The nanobody in this run covered a mostly helical surface of an LXG domain-containing protein from Listeria. A hydrophobic patch of alanine, leucine and proline side chains lay within that surface, flanked by polar and charged residues.

Target sequence: MTRIDIAEVNHFLHELKIANQQAKTQITAIHNAITAYLQDDSLSGEAISASKGYYAATYLPLCASIKQALHVSEESLRKYITDFHSQVDSSPSAKIDAEGLYELDQKINRLENKSFRK

Starting nanobody: QVQLVESGGGLVQAGGSLRLSCAASGSNFRINAAGWYRQAPGKQRELVAVILSRGRTYYADSVEGRSTISSDNAKNTVYLQLSSLKPEDTAVYYCNAILTDVDDGDYLFLYWGQGTQVTVSS

Modelled complex:
């Protein structure tokens, strides 16, 4: 049972990271569109300056916070898998599955480091 | 890790001026947007000023004409100059910044400073 669950967890991690990357890209596009609106002088004069200030103070931080939440969800799942690996390492069958999980985790970490800086 | 460090708060007499600073640690980041907020005891946190990456600024009505937000991109530092201070300006002032990675345009993470106290005496 746990061997089937490990394979499903590895597949879910991969799919989650793909879906999160797509969401991050879309949120970045929204953030950039809002930024362009806020920096555009050509349409408004000064009638709505306080409204644009509210947008800048609310929606830009919201976009960034959503991206941070997606990042945290990925880190939490990575930690769960790492903890699972360390908890089951003492079993002979777990060592076989843990070796495959470790290789996948290293590959995902390399992709994350290429895509994000801390 | 990235940290925002605020400085420049303190006690000042009414009519005086202060310059608050908010420095982002770390290399290879740029400020995409940054803001100053304040929270007086018993009140909600409110916007003071925002600066965007191309230098566009926005101010709350309560400080317009008495404040200037600016940035030094070389130092990744945002400033808030407050002048003609009133007792009503007494609050904890917080900065935030959205930082972007120069090599990864999809990096947009929000950071908050810990706050710096500004006290305006009569």
């Amino acid at each position: 049972m746990t061997r089937i669950d490990i394979a499903e967890v590895n597949h879910f991690l991969h799919e989650l990271k793909i879906a999160n990357q797509q969401a991050k890209t879309q949120i970045t596009a929204i953030h950039n569109a809002i930024t362009a609106y806020l920096q555009d002088d050509s349409l408004s004069g000064e009638a709505i300056s306080a409204s644009k200030g509210y947008y800048a103070a609310t929606y830009l931080p919201l976009c960034a916070s959503i991206k941070q939440a997606l990042h945290v969800s990925e880190e939490s799942l990575r930690k769960y898998i790492t903890d699972f690996h360390s908890q089951v390492d003492s079993s002979p069958s777990a060592k076989i599955d843990a070796e495959g999980l470790y290789e996948l985790d290293q590959k995902i970490n390399r992709l994350e480091n290429k895509s994000f800086r801390k | 890790q990235v940290q925002l460090v605020e400085s420049g708060g303190g006690l000042v007499q009414a009519g005086g001026s202060l310059r608050l600073s908010c420095a982002a640690s770390g290399s290879n980041f740029r400020i995409n947007a940054a803001g100053w907020y304040r929270q007086a005891p018993g009140k909600q946190r409110e916007l003071v000023a925002v600066i965007l990456s191309r230098g566009r600024t926005y101010y709350a009505d309560s400080v317009e004409g008495r404040s200037t937000i600016s940035s030094d991109n070389a130092k990744n530092t945002v400033y808030l100059q407050l002048s003609s201070l009133k007792p009503e300006d007494t609050a904890v002032y917080y900065c935030n910044a959205i930082l972007t990675d120069v090599d990864d345009g999809d990096y947009l993470f929000l950071y908050w400073g810990q706050g710096t106290q500004v006290t305006v005496s009569s």

Residues are numbered sequentially along each chain, rather than by an antibody scheme. All structures were computer models, and all effects on binding were predicted from them rather than measured.

At the start, the binder's framework residues Y37 and L47, together with V50 of CDR2, rested on target A57. Other CDR2 residues reached target L38, Q39, D41 and the surface around K52. From CDR1, binder N32 hydrogen-bonded to target H31, while CDR3 lay along the target helix from L60 to H71 and across to T28 and H31. Each round mutated the parent, meaning the best design up to that point.

## Round 1: F29D and N96M

The F29D/N96M variant's affinity was estimated to be far lower than the parent's. Binder F29, in CDR1, had made no consistent contact, and N96, at the base of CDR3, had only grazed target P61. The variant could not be placed reliably on the target. Damage to the nanobody's own loop structure is one possible cause, but neither mutation was tested alone.

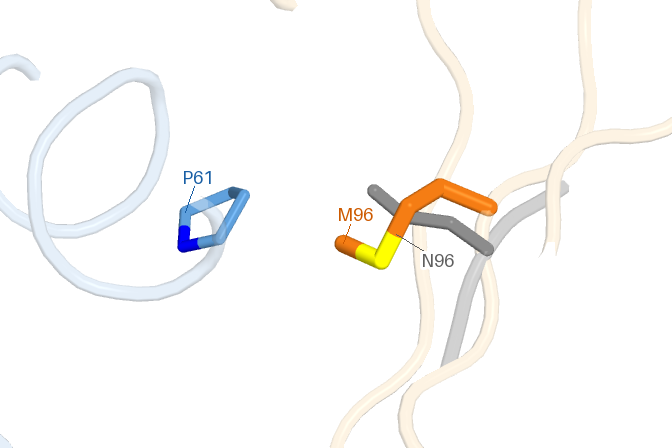
N96M is shown near target P61, with the old side chain in gray, the new one in orange and the target in blue. Throughout, dashed lines are the polar contacts of just the one model drawn; the description keeps to bonds found in a majority of the models.

## Round 2: R56K and Y107Q

Relative to the parent, R56K with Y107Q was predicted to favor complex formation, and both were carried forward. In CDR2, lysine kept arginine's salt bridge to target D41 but gave up its packing on Q39. In CDR3, tyrosine had only brushed target K67, whereas glutamine lay against H71.

Elsewhere, binder Y58 gained contact with target L38, binder L108 traded target T28 for A64, and binder R54 lost a backbone hydrogen bond to target Q39. CDR3 may have seated better on the helix, although the gain belongs to the pair.

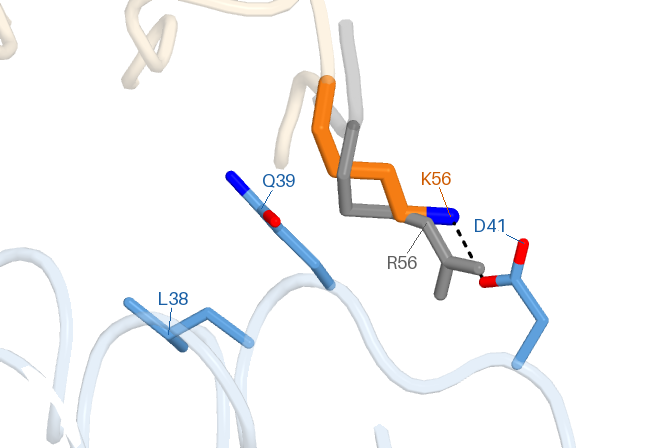
R56K is shown with target L38, Q39 and D41.

## Round 3: L52V and R54H

L52V with R54H made for an essentially unchanged binder in the prediction, so the parent stayed. The shorter valine only skimmed target L38, A56 and L60, where leucine had packed against L38. Histidine retained a hydrogen bond to target Q39 and added packing there. A small loss and a small gain may have cancelled, or neither may have mattered.

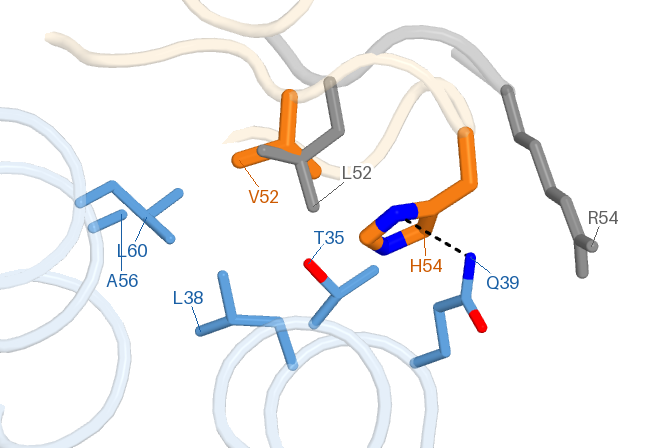
L52V and R54H are shown with target T35, L38, Q39, A56 and L60.

## Round 4: K56N

The K56N variant's affinity was estimated to be close to the parent's, and lysine was retained. Neutral asparagine gave up the salt bridge to target D41 and leaned on Q39 instead. The charge pair therefore appeared replaceable, as salt bridges often are when water competes for both partners.

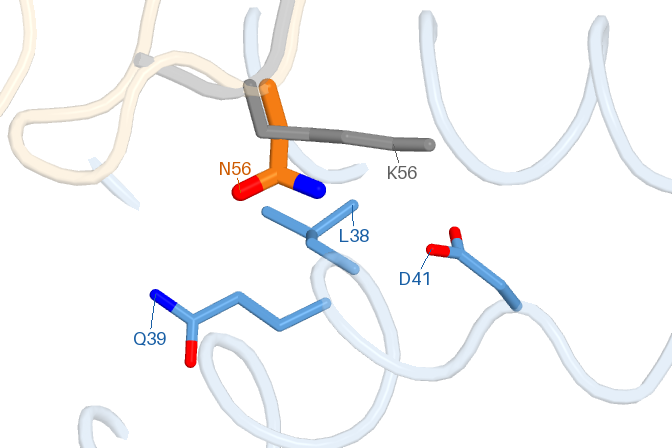
K56N is shown beside target L38, Q39 and D41.

## Round 5: Y58L

Y58L seemed to favor complex formation in the models, and this variant became the parent. Tyrosine had packed against target L38 and K52 and hydrogen-bonded to the L38 backbone. Leucine kept only the L38 packing. Binder K56 also settled against target Q39, while binder I98 lost contact with target P61.

A shorter contact list does not itself explain an improvement. Perhaps a compact aliphatic side chain fitted beside the target's leucine more easily than a rigid ring did.

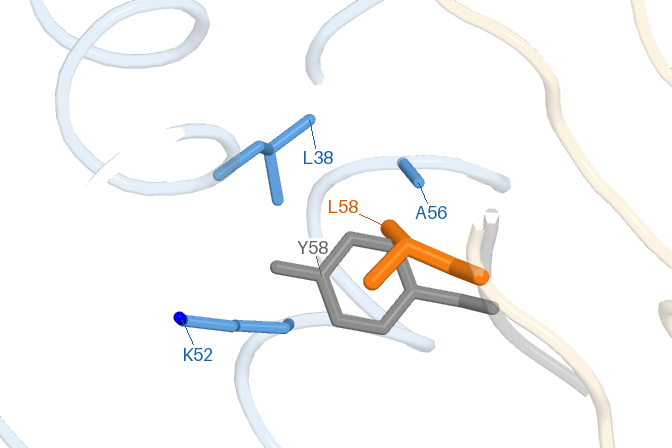
Y58L is shown with target L38, K52 and A56.

## Round 6: A33T

A33T was predicted to make a worse binder and was dropped. Both side chains at this CDR1 position only grazed target L60, but the neighboring binder N32 lost its hydrogen bond to target H31. The larger, β-branched threonine may have nudged the loop out of position.

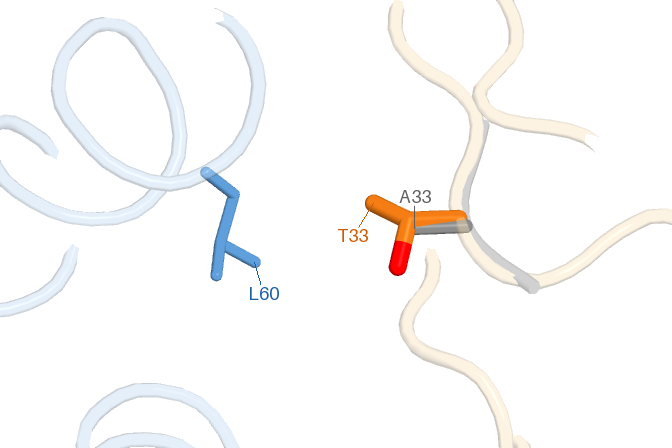
A33T is shown near target L60.

## Round 7: R54Q and L110D

The estimated affinity of the R54Q/L110D variant fell below the parent's. Glutamine hydrogen-bonded to target Q39, which arginine scarcely reached in this parent. Aspartate preserved leucine's contact with target P61 and its backbone hydrogen bond to Q68, while adding packing on A64 and S65 and a hydrogen bond to S65.

Stripping water from a carboxylate beside proline and alanine may have cost more than the new bonds repaid, though this round did not separate the mutations.

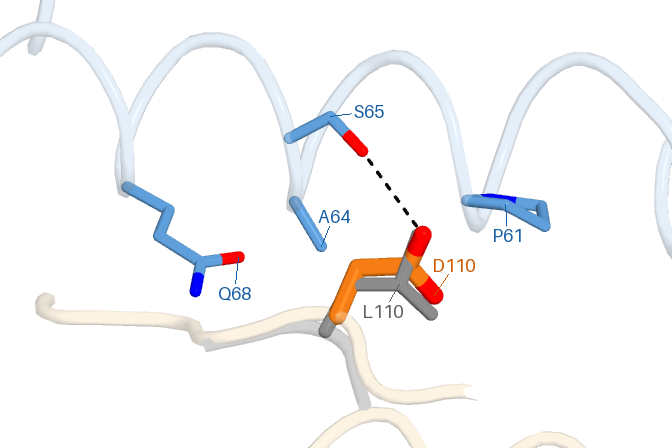
L110D is shown with target P61, A64, S65 and Q68.

## Round 8: L110Y

In the models, L110Y left complex formation about where it had been, and leucine was kept. Tyrosine made the same contact with target P61 and the same backbone hydrogen bond to Q68. The site apparently had room for a ring but offered it nothing extra.

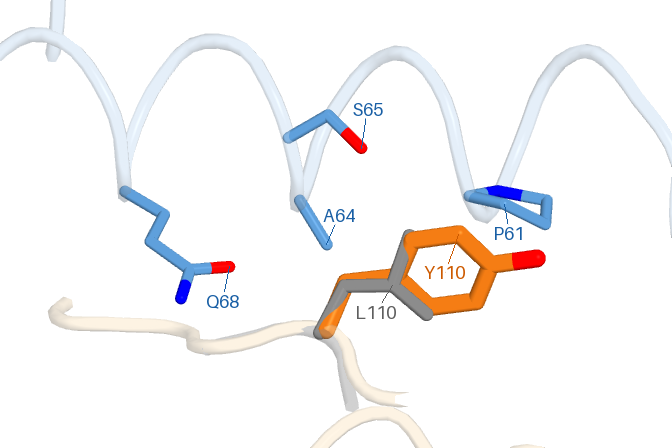
L110Y is shown beside target P61, A64, S65 and Q68.

## Round 9: L108R

L108R made for a weaker predicted binder. Leucine had bridged target H31, A64 and K67. Arginine kept the H31 contact and hydrogen-bonded to target N32, but brought its positive charge close to target K67.

Binder Q107 lost both its hydrogen bond to the target K67 backbone and its packing on H71, and binder L58 came away from target L38. New hydrogen bonds from binder D106 to target Q21 and T28, and contact between binder I98 and target H31, did not compensate. Charge repulsion and lost hydrophobic packing probably both contributed.

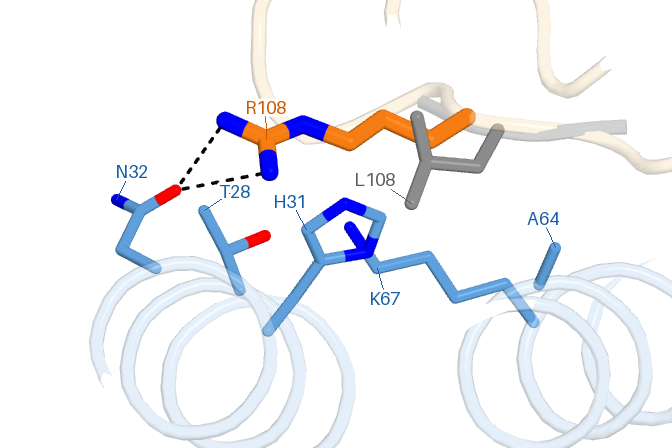
L108R is shown among target T28, H31, N32, A64 and K67.

## Round 10: L58F

Affinity was estimated to be lower for L58F than for the parent. Phenylalanine still met target L38 and extended to K52 and G53. Binder I98 regained target P61, but binder L52 lost target Q39. Leucine had now outperformed both tyrosine and phenylalanine, suggesting that a ring here covered more surface at some cost to the surrounding fit.

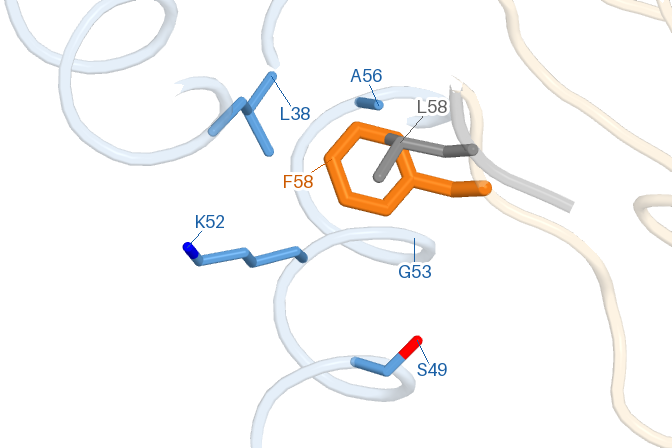
L58F is shown with target L38, S49, K52, G53 and A56.

## Round 11: L58F and L110F

Relative to the parent, L58F with L110F was computed to disfavor complex formation. Binder F58 again spanned target L38, K52 and G53, while binder F110 reproduced leucine's contacts with target P61 and Q68. Binder I98 regained target P61, and binder K56 slipped off target Q39. Since L58F had been unfavorable alone, it could account for the result, and L110F did not rescue it.

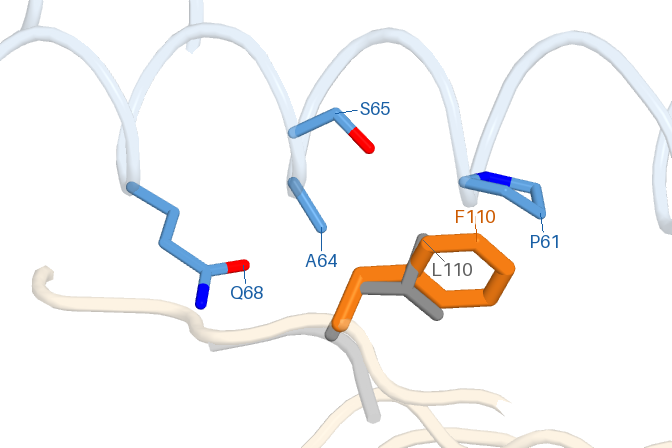
L110F is shown with target P61, A64, S65 and Q68.

## Round 12: A33M and L110V

A33M with L110V was predicted to make a far worse binder. In the parent, alanine had sat just within reach of target L60, and leucine had engaged P61 and Q68. The variant gave no dependable binding arrangement to compare. Crowding at position 33 would agree with the A33T result, but valine may also have contributed.

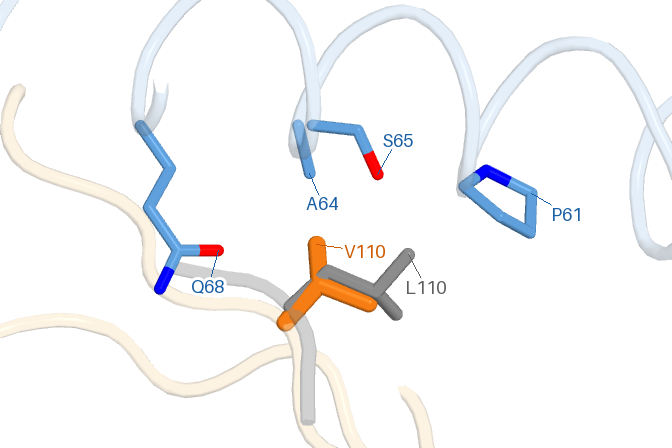
L110V is shown near target P61, A64, S65 and Q68.

## Round 13: I98P

The I98P variant's estimated affinity was far below the parent's. Isoleucine had rested on target L60 and A64 in the hydrophobic patch, and with proline the models found no convincing complex. Proline offers less reach, lacks a backbone NH and restricts the chain, so it may have both removed packing and distorted CDR3.

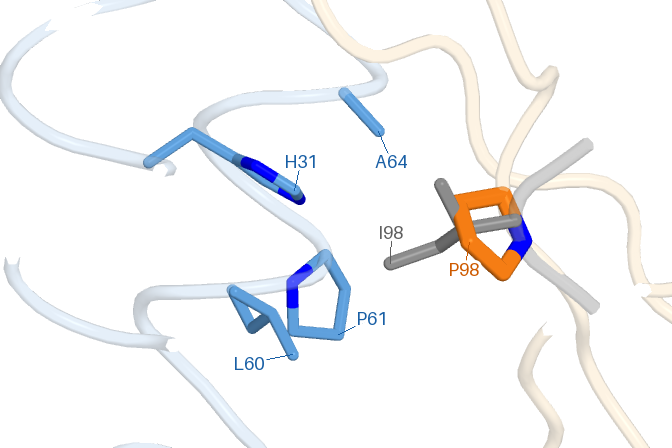
I98P, overlaid on the parent's pose, is shown with target H31, L60, P61 and A64.

## Round 14: R54Q and Q107D

R54Q with Q107D seemed to leave modelled complex formation unaffected, and the parent stayed. Binder Q54 again turned a glancing contact with target Q39 into a hydrogen bond. Binder Q107 had bonded to the target K67 backbone and lain against H71, whereas aspartate hydrogen-bonded to H71, plausibly an even exchange. The tolerance of R54Q here also pointed toward L110D as the liability in round 7.

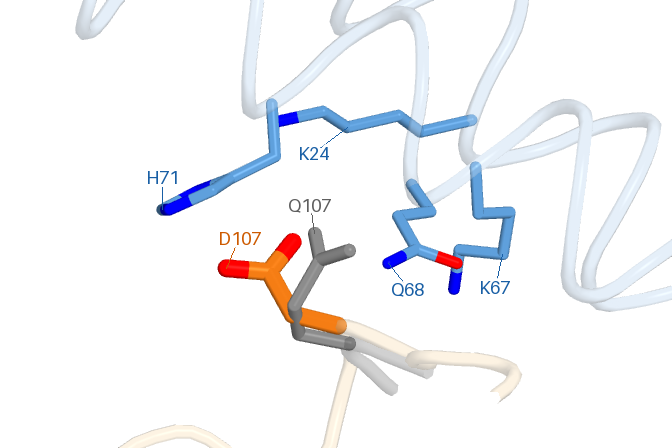
Q107D is shown with target K24, K67, Q68 and H71.

## Round 15: L110I and Y111S

L110I with Y111S made for a poorer binder in the prediction. Isoleucine kept leucine's contacts with target P61 and Q68 and added A64 and S65. Serine lost tyrosine's light touch on target Q68. These contacts do not explain the decline, which could have come from either mutation.

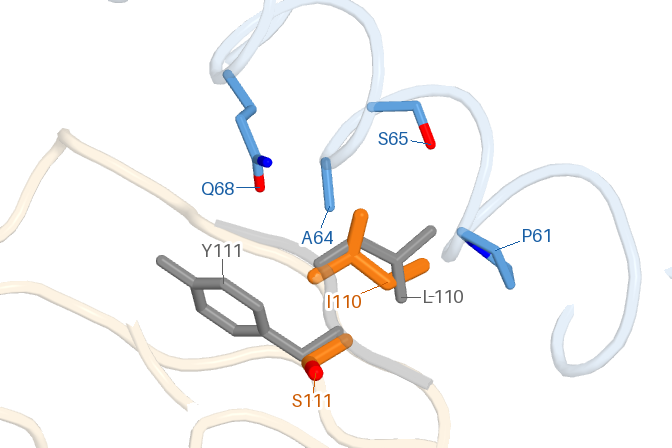
L110I and Y111S are shown with target P61, A64, S65 and Q68.

## Round 16: Q107S and L108Q

Affinity for the target was estimated to be much lower with Q107S and L108Q. The short serine lost glutamine's hold on the target K67 backbone and H71. At position 108, glutamine kept contact with target K67 but lost H31 and A64. As with L108R, a polar replacement seemed ill suited to leucine's site, although the losses at 107 may have mattered as much.

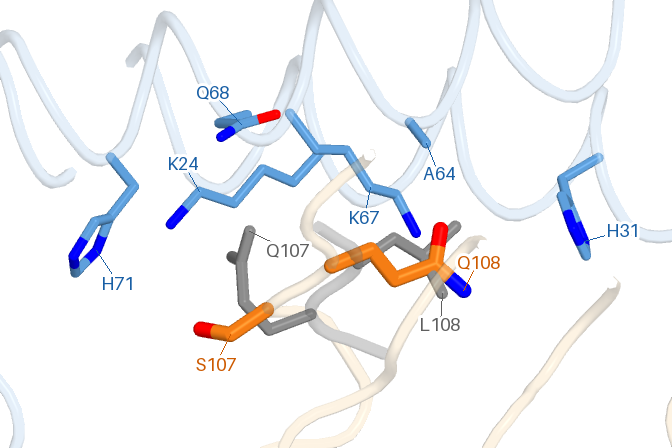
Q107S and L108Q are shown with target K24, H31, A64, K67, Q68 and H71.

## Round 17: R54K

R54K was predicted to leave complex formation essentially unchanged, and arginine was retained. Both side chains only brushed target Q39, consistent with a conservative swap at a lightly engaged position.

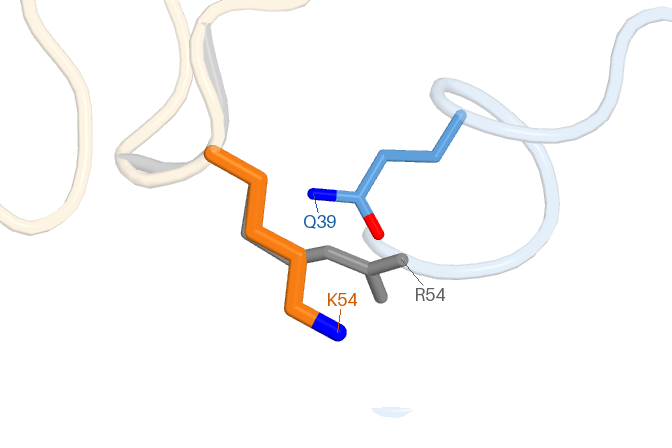
R54K is shown near target Q39.

## The final design

The best design was the round 5 variant, carrying R56K, Y58L and Y107Q. It was predicted to bind far better than the starting nanobody, and its interface was modelled with confidence.

Final sequence: QVQLVESGGGLVQAGGSLRLSCAASGSNFRINAAGWYRQAPGKQRELVAVILSRGKTLYADSVEGRSTISSDNAKNTVYLQLSSLKPEDTAVYYCNAILTDVDDGDQLFLYWGQGTQVTVSS

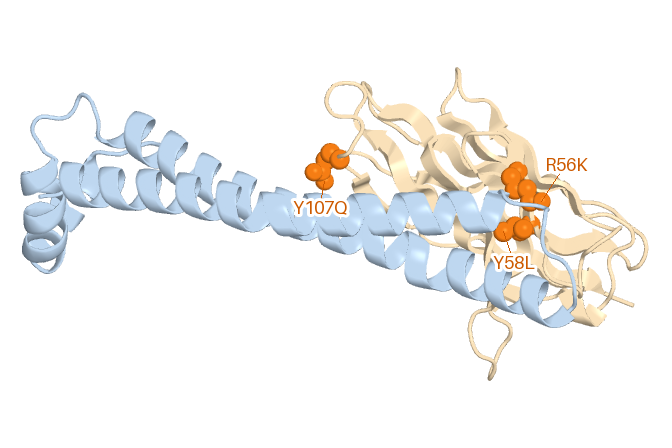
The final complex is shown with the target in pale blue, the binder in pale orange and the side chains changed by R56K, Y58L and Y107Q as orange spheres.

## What the target wants from a binder

The predictions favored hydrophobic coverage of the target's helices. Binder I98 lay on target L60 and A64, and binder L108 bridged target H31, A64 and K67. At binder position 58, leucine against target L38 was preferred to either aromatic residue tried. Binder Y37, L47 and V50 covered the area around target A56 and A57, and binder F109 met target Q68 and H71, but these positions were never varied.

Polar contacts surrounded this core, including hydrogen bonds from binder N32 to target H31 and from the CDR3 backbone to target K67 and Q68. The better-ranked designs had a polar residue at 107 that reached target H71, and either lysine or asparagine at 56. Position 54 was permissive, and 110 accepted leucine or tyrosine over target P61.

The predictions argued against enlarging binder A33, placing proline at 98 or bringing a positive charge at 108 near target K67. Paired mutations gave less direct warnings against aspartate at 110, against Q107S with L108Q, and against altering F29 and N96 together. Extra contacts or hydrogen bonds alone were a poor guide to predicted affinity.